# Shaping a nanobody against a Nocardia TrmB regulator

An arginine reaches out from a strand of this target, carrying its positive charge at the end of a long, flexible arm. Nearby are more arginines, a patch of leucines and alanines, and the chain's C-terminal tail. The protein is a TrmB family transcriptional regulator from Nocardia, possibly a single domain of it, and the binder is a nanobody. Every structure and outcome described here is a computational prediction, not a measurement.

Target: MAFAEPEAKVLGALSTLDPSQALTARQLCRAIRLPENSIHRVLLRFSRTGLAMSTLQGPARWRCTDCGRLAITRPVYSDYVRTRP

Starting nanobody: DVQLVESGGGLVQPGGSLRLSCAASGRTISTHDMGWFRQAPGKAREFVVAINSDDITVDAVSLEGRFTISRDNAKNTVYLQINSLRPEDTAVYYCASSEISSRIPRLRESDVDYWGQGTLVTVSS

Predicted structure:
């Protein structure tokens, strides 16, 4: 529908964080077990479309925007927003 | 009878670095979410960093990547490395532990079941 599986994995994982929290693309790669190239490509697309954003200072750390959080809340994506392994 | 004992706090100059330690007993830290919070005078306690059983880490955006969590499972000890210290980093730093083990360790205060006593870090102004 709206998200391919890599996109749902990335946005779902980011959506579990509080808005004040972030993690690096490398940490995200380890958490959801996708190739780092795929993670970076997805994150750049989400940045351009306003679904995710990175920090400007220090190493780039990523978080979900309010728009991104809303987009991933559909029941079809429920497995991607779980906090448990 | 879980206990978390922080150490390593003290007086430091701006721009300096400091490493805090949190020795745990009664709980094996390698299978739990662990983290650090801090409380500046007159302010609410705030999240700093967290780590899960797979060494995935999360930090607070406002701290600009200056705070790094690590752990030594053999010593059952969690560390906080603080770099580029600023006067606004002056606070009591608390070690925190959760019964939960999460894929991504956001570690809210409501998830914490054990706190350390805290260690004071003072950055001269």
């Amino acid at each position: 529908m709206a998200f391919a599986e890599p996109e749902a994995k990335v946005l779902g994982a980011l959506s579990t964080l509080d808005p004040s929290q972030a993690l690096t693309a490398r940490q995200l790669c380890r958490a959801i077990r996708l190739p780092e190239n795929s993670i970076h490509r997805v994150l750049l697309r989400f940045s351009r479309t306003g679904l995710a954003m990175s920090t400007l200072q220090g190493p780039a750390r990523w978080r979900c925007t309010d728009c991104g959080r809303l987009a991933i809340t559909r029941p079809v994506y429920s497995d991607y927003v779980r906090t448990r392994p | 009878d879980v206990q978390l004992v922080e150490s390593g706090g003290g007086l430091v100059q701006p721009g300096g670095s400091l490493r805090l330690s949190c020795a745990a007993s009664g709980r094996t830290i390698s299978t739990h979410d662990m983290g650090w919070f801090r409380q500046a005078p007159g302010k609410a306690r705030e999240f700093v960093v967290a780590i899960n059983s797979d060494d995935i880490t999360v930090d607070a955006v406002s701290l600009e990547g200056r705070f790094t969590i690590s752990r030594d499972n053999a010593k059952n000890t969690v560390y906080l490395q603080i770099n580029s210290l600023r006067p606004e980093d002056t606070a009591v730093y608390y070690c925190a532990s959760s019964e939960i083990s999460s894929r991504i360790p956001r570690l809210r205060e409501s998830d914490v079941d054990y706190w350390g006593q805290g260690t004071l870090v003072t950055v001269s102004s």

Residues are numbered sequentially along each chain, with no antibody scheme. The nanobody meets the target mainly through its CDR2 and CDR3 loops. Each step makes one or more replacements in the working design, the best so far, and is judged against it.

## CDR2 and the flanks of CDR3

Glu99Asp, in CDR3, is predicted to be neutral. It shortens the side chain and keeps the charge, and neither version makes steady contact with the target. The binder's Arg103 loses a hydrogen bond to the backbone of target Arg82, but the ranking hardly moves, and Glu99 stays.

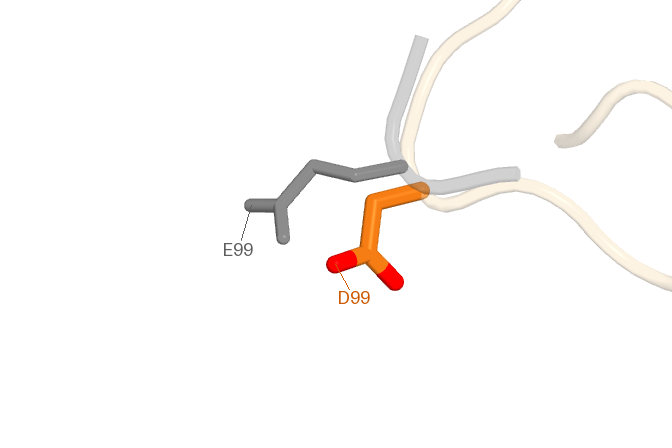
Glu99Asp, with the old side chain in gray and the new in orange; target residues, blue in these close-ups, are too distant to appear. The close-ups each come from a single predicted structure, whose polar contacts are dashed; a bond that most other predictions lack is treated as absent in the text.

Asp59Lys, in CDR2, is predicted to destabilize the complex severely. The aspartate rests against the target's Arg61 and forms a salt bridge with it, while its backbone pairs with that of target Ala22. With lysine, no reliable binding arrangement emerges, plausibly because an attraction has become a repulsion. The replacement is dropped.

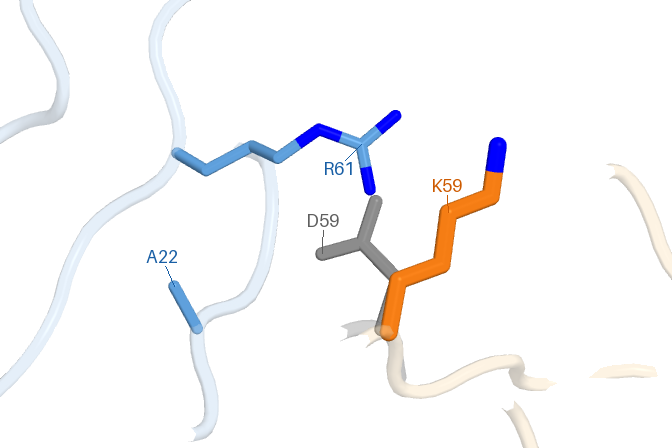
Asp59Lys with the target's Ala22 and Arg61.

Asp55Glu, also in CDR2, ranks about level with the working design and is not adopted. Both residues hydrogen bond to the target's Arg30 through their backbone, so a longer side chain of the same charge probably matters little.

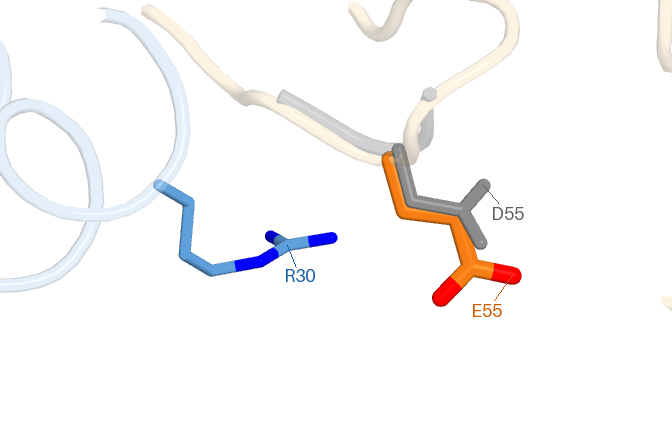
Asp55Glu beside the target's Arg30.

Thr57Met is predicted to stabilize the complex. This CDR2 position keeps its backbone hydrogen bond to the target's Gln27, and methionine also lies against that residue. Its longer, flexible side chain seems to reach surface that threonine cannot. Met57 joins the working design.

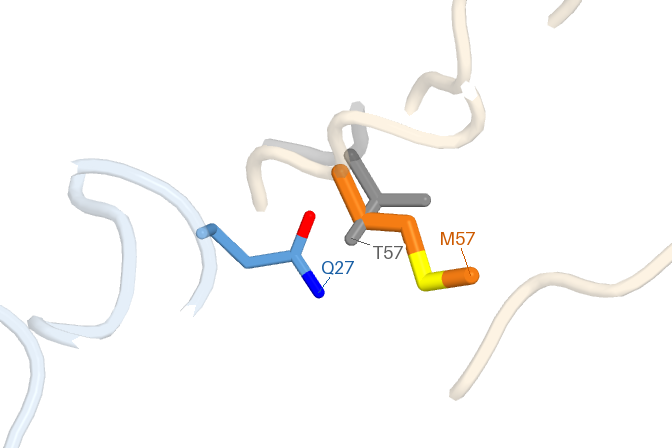
Thr57Met beside the target's Gln27.

Glu109Pro makes no appreciable difference to the prediction. Neither residue at this CDR3 position holds a contact with the target, which may be why a rigid proline is tolerated. The binder's Val58 slips off target Leu23, and Glu109 is retained.

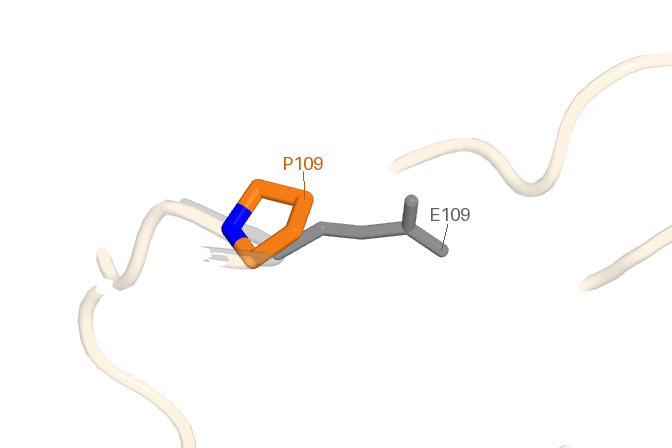
Glu109Pro, with no target residue near enough to draw.

## CDR3 and the target's tail

Arg103Asp is expected to hurt. In the working design, this CDR3 arginine donates hydrogen bonds to the backbone of the target's Tyr80 and Arg82 and pairs its own backbone with target Thr83. Aspartate, short and unable to donate such side-chain bonds, only grazes target Ala31. A new salt bridge from the binder's Arg106 to target Asp18 apparently cannot compensate, so Arg103 stays.

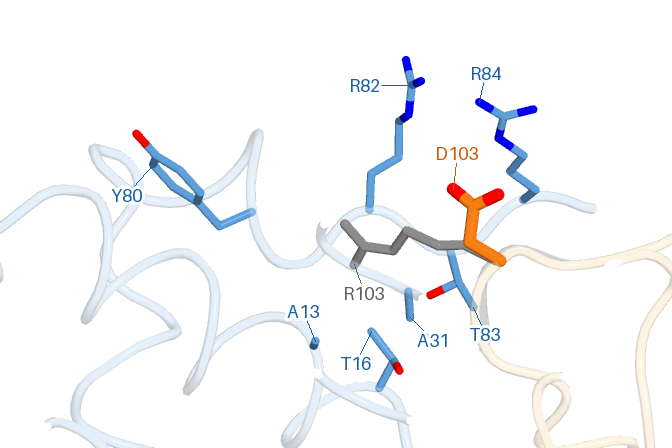
Arg103Asp with target residues including Ala31, Tyr80, Arg82 and Thr83.

Asp59Thr/Arg106Glu is computed to be highly unfavorable and is discarded. The pair removes the CDR2 salt bridge to the target's Arg61, along with a CDR3 arginine that touches target Leu17 and hydrogen bonds with target Thr16 and Gln21. The variant cannot be placed with confidence. Either replacement could be responsible, or both.

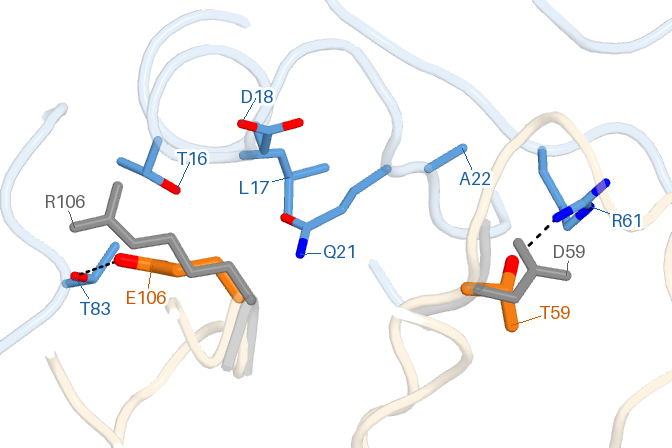
Asp59Thr/Arg106Glu with target residues including Thr16, Leu17, Gln21, Ala22 and Arg61.

Ser101Thr, in CDR3, is predicted to be neutral. Serine just brushes the target's Pro85, and threonine brushes target Arg84 as well. The extra methyl group appears to find little to grip, and the working design is unchanged.

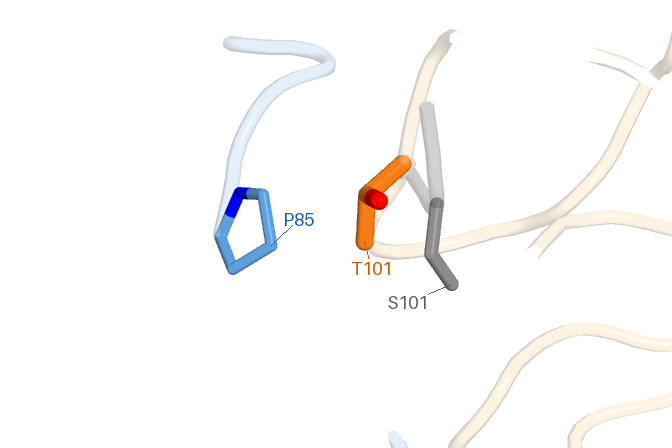
Ser101Thr near the target's Pro85.

Ser102Glu, one position along, is expected to help. Where serine only skims the target's Thr83, glutamate settles against it. The binder's Arg103 now meets target Ala13 and sits close to target Arg82, although the binder's Arg106 loses its bond to target Thr16. A negative charge may suit this arginine-rich tail, but no salt bridge from Glu102 appears in this model. Glu102 is carried forward.

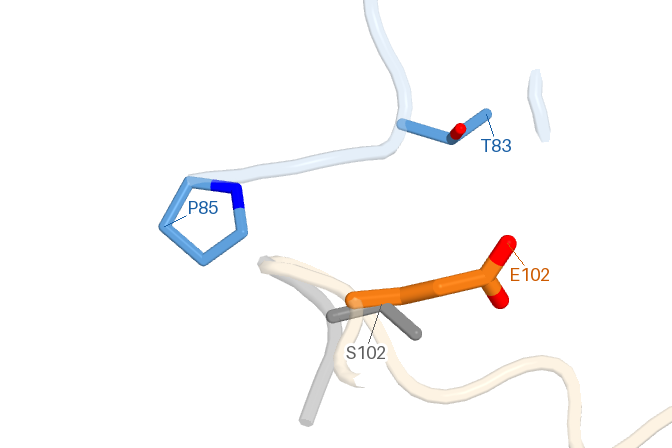
Ser102Glu with the target's Thr83 and Pro85.

## The hydrophobic patch and its surroundings

Ile104Leu ranks lower than the working design. This CDR3 isoleucine nestles among the target's Ala13, Leu17, Leu23 and Ala31. Leucine, the same size but branched farther from the backbone, keeps all but Ala31. The binder's Arg103 also loses its contact with target Ala13 and its bond to target Arg82, so the cost may lie in how the whole loop sits. The replacement is not taken up.

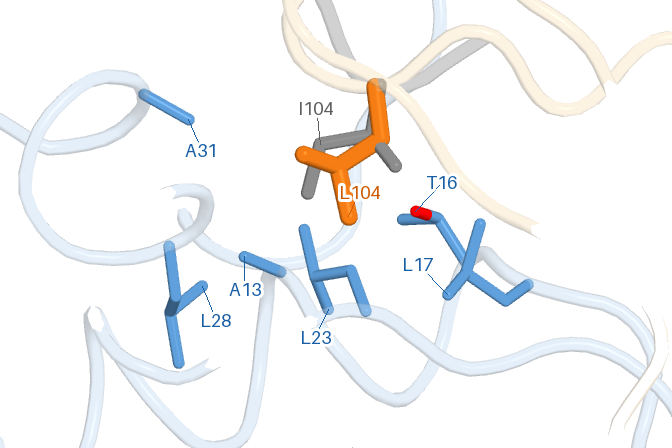
Ile104Leu among the target's Ala13, Leu17, Leu23 and Ala31.

Glu109Pro, now with Glu102 present, is again computed to be neutral. The position still makes no lasting contact, and the binder's Arg103 draws away from target Ala13 with no evident cost. Glu109 remains.

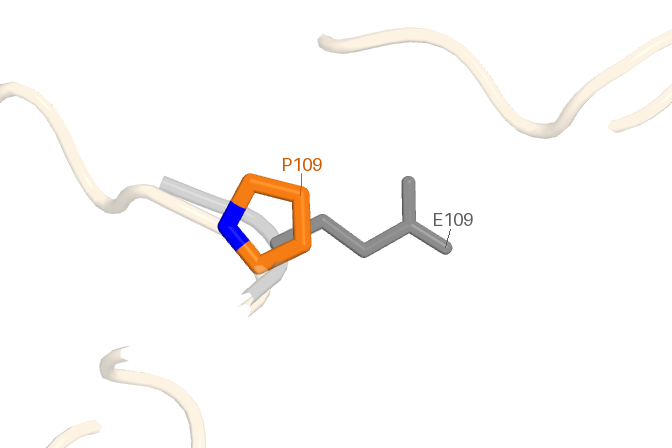
Glu109Pro, again with no target residue in drawing range.

Met57Glu/Arg103Pro is predicted to be strongly deleterious. In CDR2, glutamate keeps the backbone bond to the target's Gln27 but loses methionine's side-chain contact. In CDR3, proline has neither arginine's side-chain donors nor a backbone NH, and this position's bonds to the target's tail vanish. The binder's Glu102 trades target Thr83 for a salt bridge with target Arg84. The damage cannot be divided between the replacements, and neither is kept.

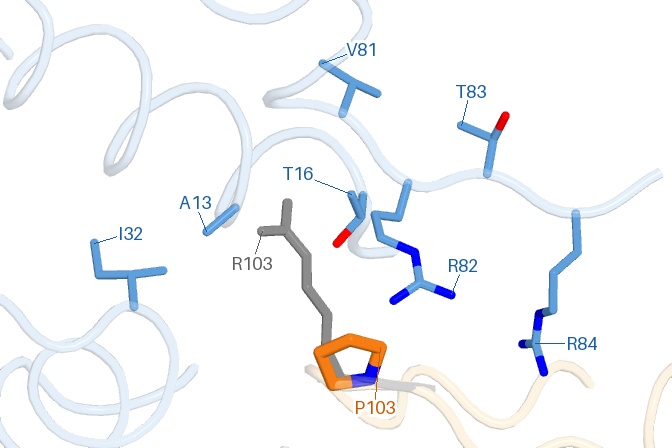
Arg103Pro, from Met57Glu/Arg103Pro, with target residues including Ala13, Arg82, Thr83 and Arg84.

Asp54Asn, in CDR2, is computed to be unfavorable. The backbone bond to the target's Arg30 survives, so this position's direct contact does not explain the result. Asparagine keeps the shape but removes the charge, which may matter at a distance from so positive a surface. Asp54 stays.

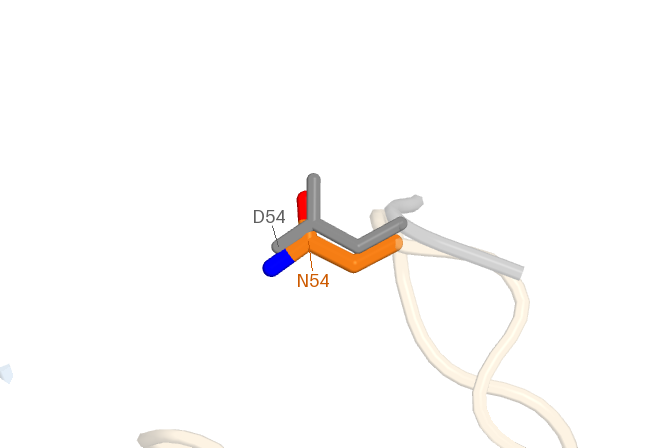
Asp54Asn, with no target residue close enough to show.

Ile104Leu/Glu109Pro is predicted to destabilize the complex. Leucine again misses the target's Ala31, and proline touches nothing steadily. The binder's Glu102 gains a salt bridge to target Arg82, while its Arg103 loses the backbone pairing with target Thr83. The outcome resembles that of Ile104Leu alone, and the pair is set aside.

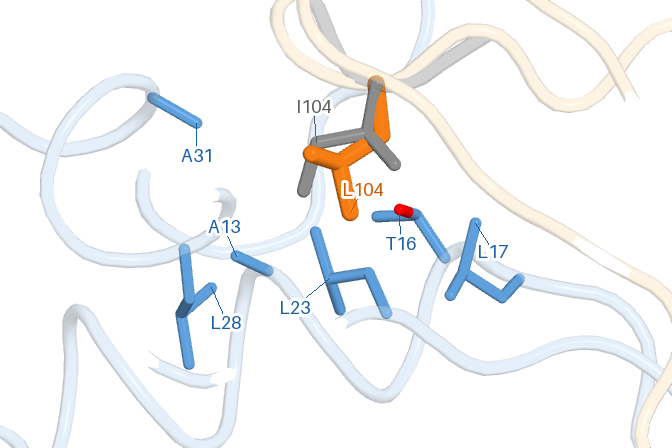
Ile104Leu, from Ile104Leu/Glu109Pro, with the target's Ala13, Leu17, Leu23 and Ala31.

Glu99Asp/Ile104Leu is predicted to be beneficial. That is surprising, since the first replacement was neutral in the starting design and the second unfavorable alone. Asp99 has no steady target contact, and Leu104 touches the target's Ala13, Leu17 and Leu23 as before. This time, however, the binder's Arg103 keeps its contacts. Perhaps Asp99 lets CDR3 accommodate leucine, though the contacts do not show how. Both enter the working design.

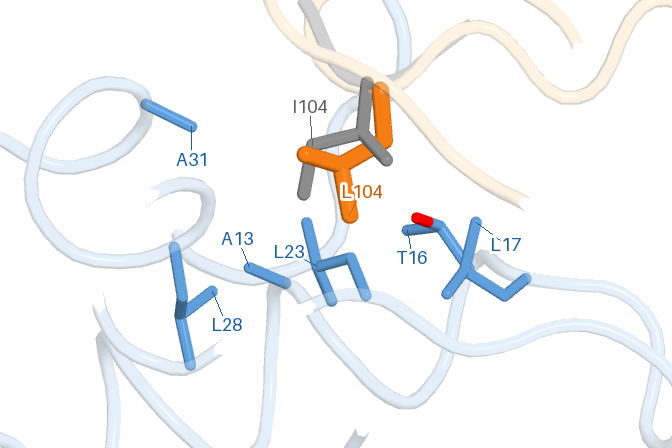
Ile104Leu, from Glu99Asp/Ile104Leu, with the target's Ala13, Leu17, Leu23 and Ala31.

## CDR2 and CDR3 along the target's helices

Met57Thr/Leu104Ile, which restores the starting residues at both positions, ranks lower. Isoleucine regains the target's Ala31, but threonine gives up the side-chain contact with target Gln27, and the binder's Arg103 leaves target Ala13. This fits the earlier preference for methionine without isolating it. Met57 and Leu104 remain.

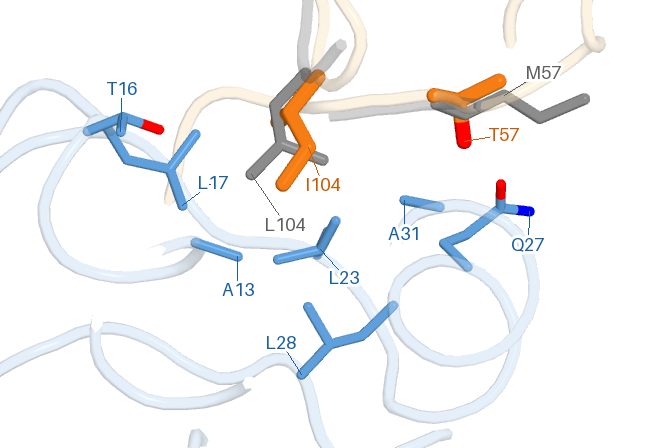
Met57Thr/Leu104Ile with target residues including Leu17, Leu23, Gln27 and Ala31.

Asp54Tyr is expected to hurt badly and is rejected. The CDR2 backbone still bonds to the target's Arg30, but over in CDR3, Glu102 comes off target Thr83 and Arg103 loses its bond to target Arg82. Like asparagine, tyrosine removes the negative charge, and its bulky ring may additionally disturb how the loops sit.

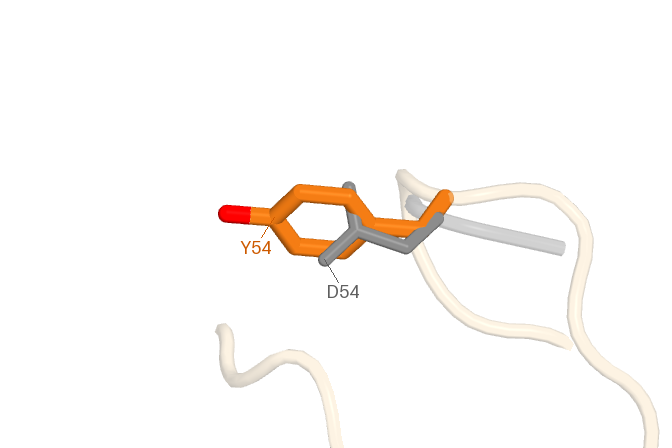
Asp54Tyr, with no target residue near enough to appear.

Val58Pro is predicted to destabilize the complex greatly. This CDR2 valine fits against the target's Leu17, Gln21 and Leu23, and the proline variant finds no dependable position on the target. Proline restricts the backbone and may distort the stretch in which the binder's residues 57 and 59 make their hydrogen bonds. Val58 stays.

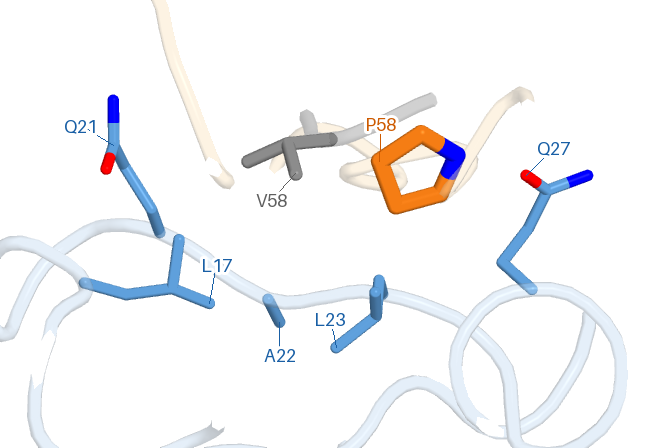
Val58Pro, laid onto the earlier design's pose, with target residues including Leu17, Gln21 and Leu23.

Leu104Ile on its own is computed to be unfavorable. Isoleucine recovers the target's Ala31 and the binder's Arg108 gains a salt bridge to target Asp18, while the binder's Arg103 stops leaning on target Arg82. The contacts offer no clear explanation. Leucine is favored alongside Asp99 and isoleucine alongside Glu99, so the preference seems to depend on the rest of the loop. Leu104 is kept.

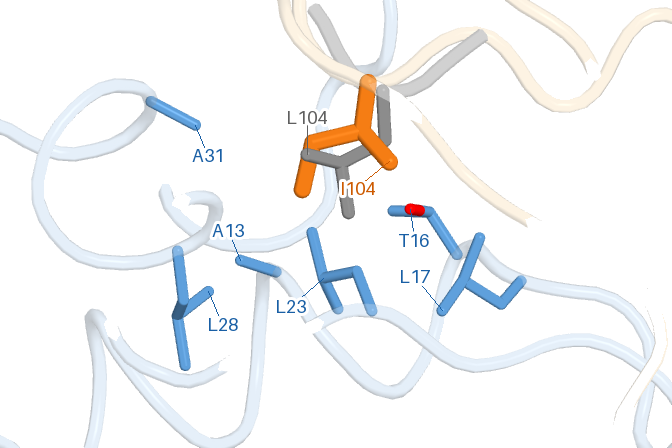
Leu104Ile among the target's Ala13, Leu17, Leu23 and Ala31.

## The whole interface

The best design carries Thr57Met/Glu99Asp/Ser102Glu/Ile104Leu. It ranks far higher than the starting nanobody, and its interface is predicted with confidence.

Final nanobody: DVQLVESGGGLVQPGGSLRLSCAASGRTISTHDMGWFRQAPGKAREFVVAINSDDIMVDAVSLEGRFTISRDNAKNTVYLQINSLRPEDTAVYYCASSDISERLPRLRESDVDYWGQGTLVTVSS

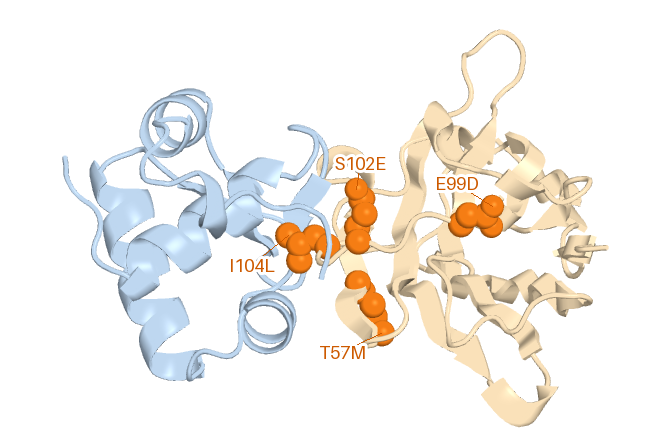
The final complex, with the target in pale blue, the binder in pale orange and side chains that differ from the start as orange spheres.

In CDR2, the predictions favor an aspartate at 59 facing the target's Arg61, a valine at 58 against target Leu17 and Leu23, and a methionine at 57 lying along target Gln27. They also favor aspartate at 54, while 55 accepts either acidic residue. Framework residues Phe47, Val61 and Glu64 extend the modelled interface, but their preferences are untested.

In CDR3, the predictions favor an arginine at 103 to bond with the backbone of the target's tail, a glutamate at 102 against target Thr83, and a branched hydrophobic residue at 104 in the patch around target Leu17. Position 104 is best chosen together with 99, with leucine and aspartate the preferred pair. Positions 101 and 109 tolerate the replacements tried.

The predictions argue against a positive charge at binder position 59, proline at 58, asparagine or tyrosine at 54, and giving up Arg103. Although the site is rich in arginines, they favor negative charge only in particular places, and an added salt bridge does not rescue a design that loosens its hydrogen bonds to the target's tail.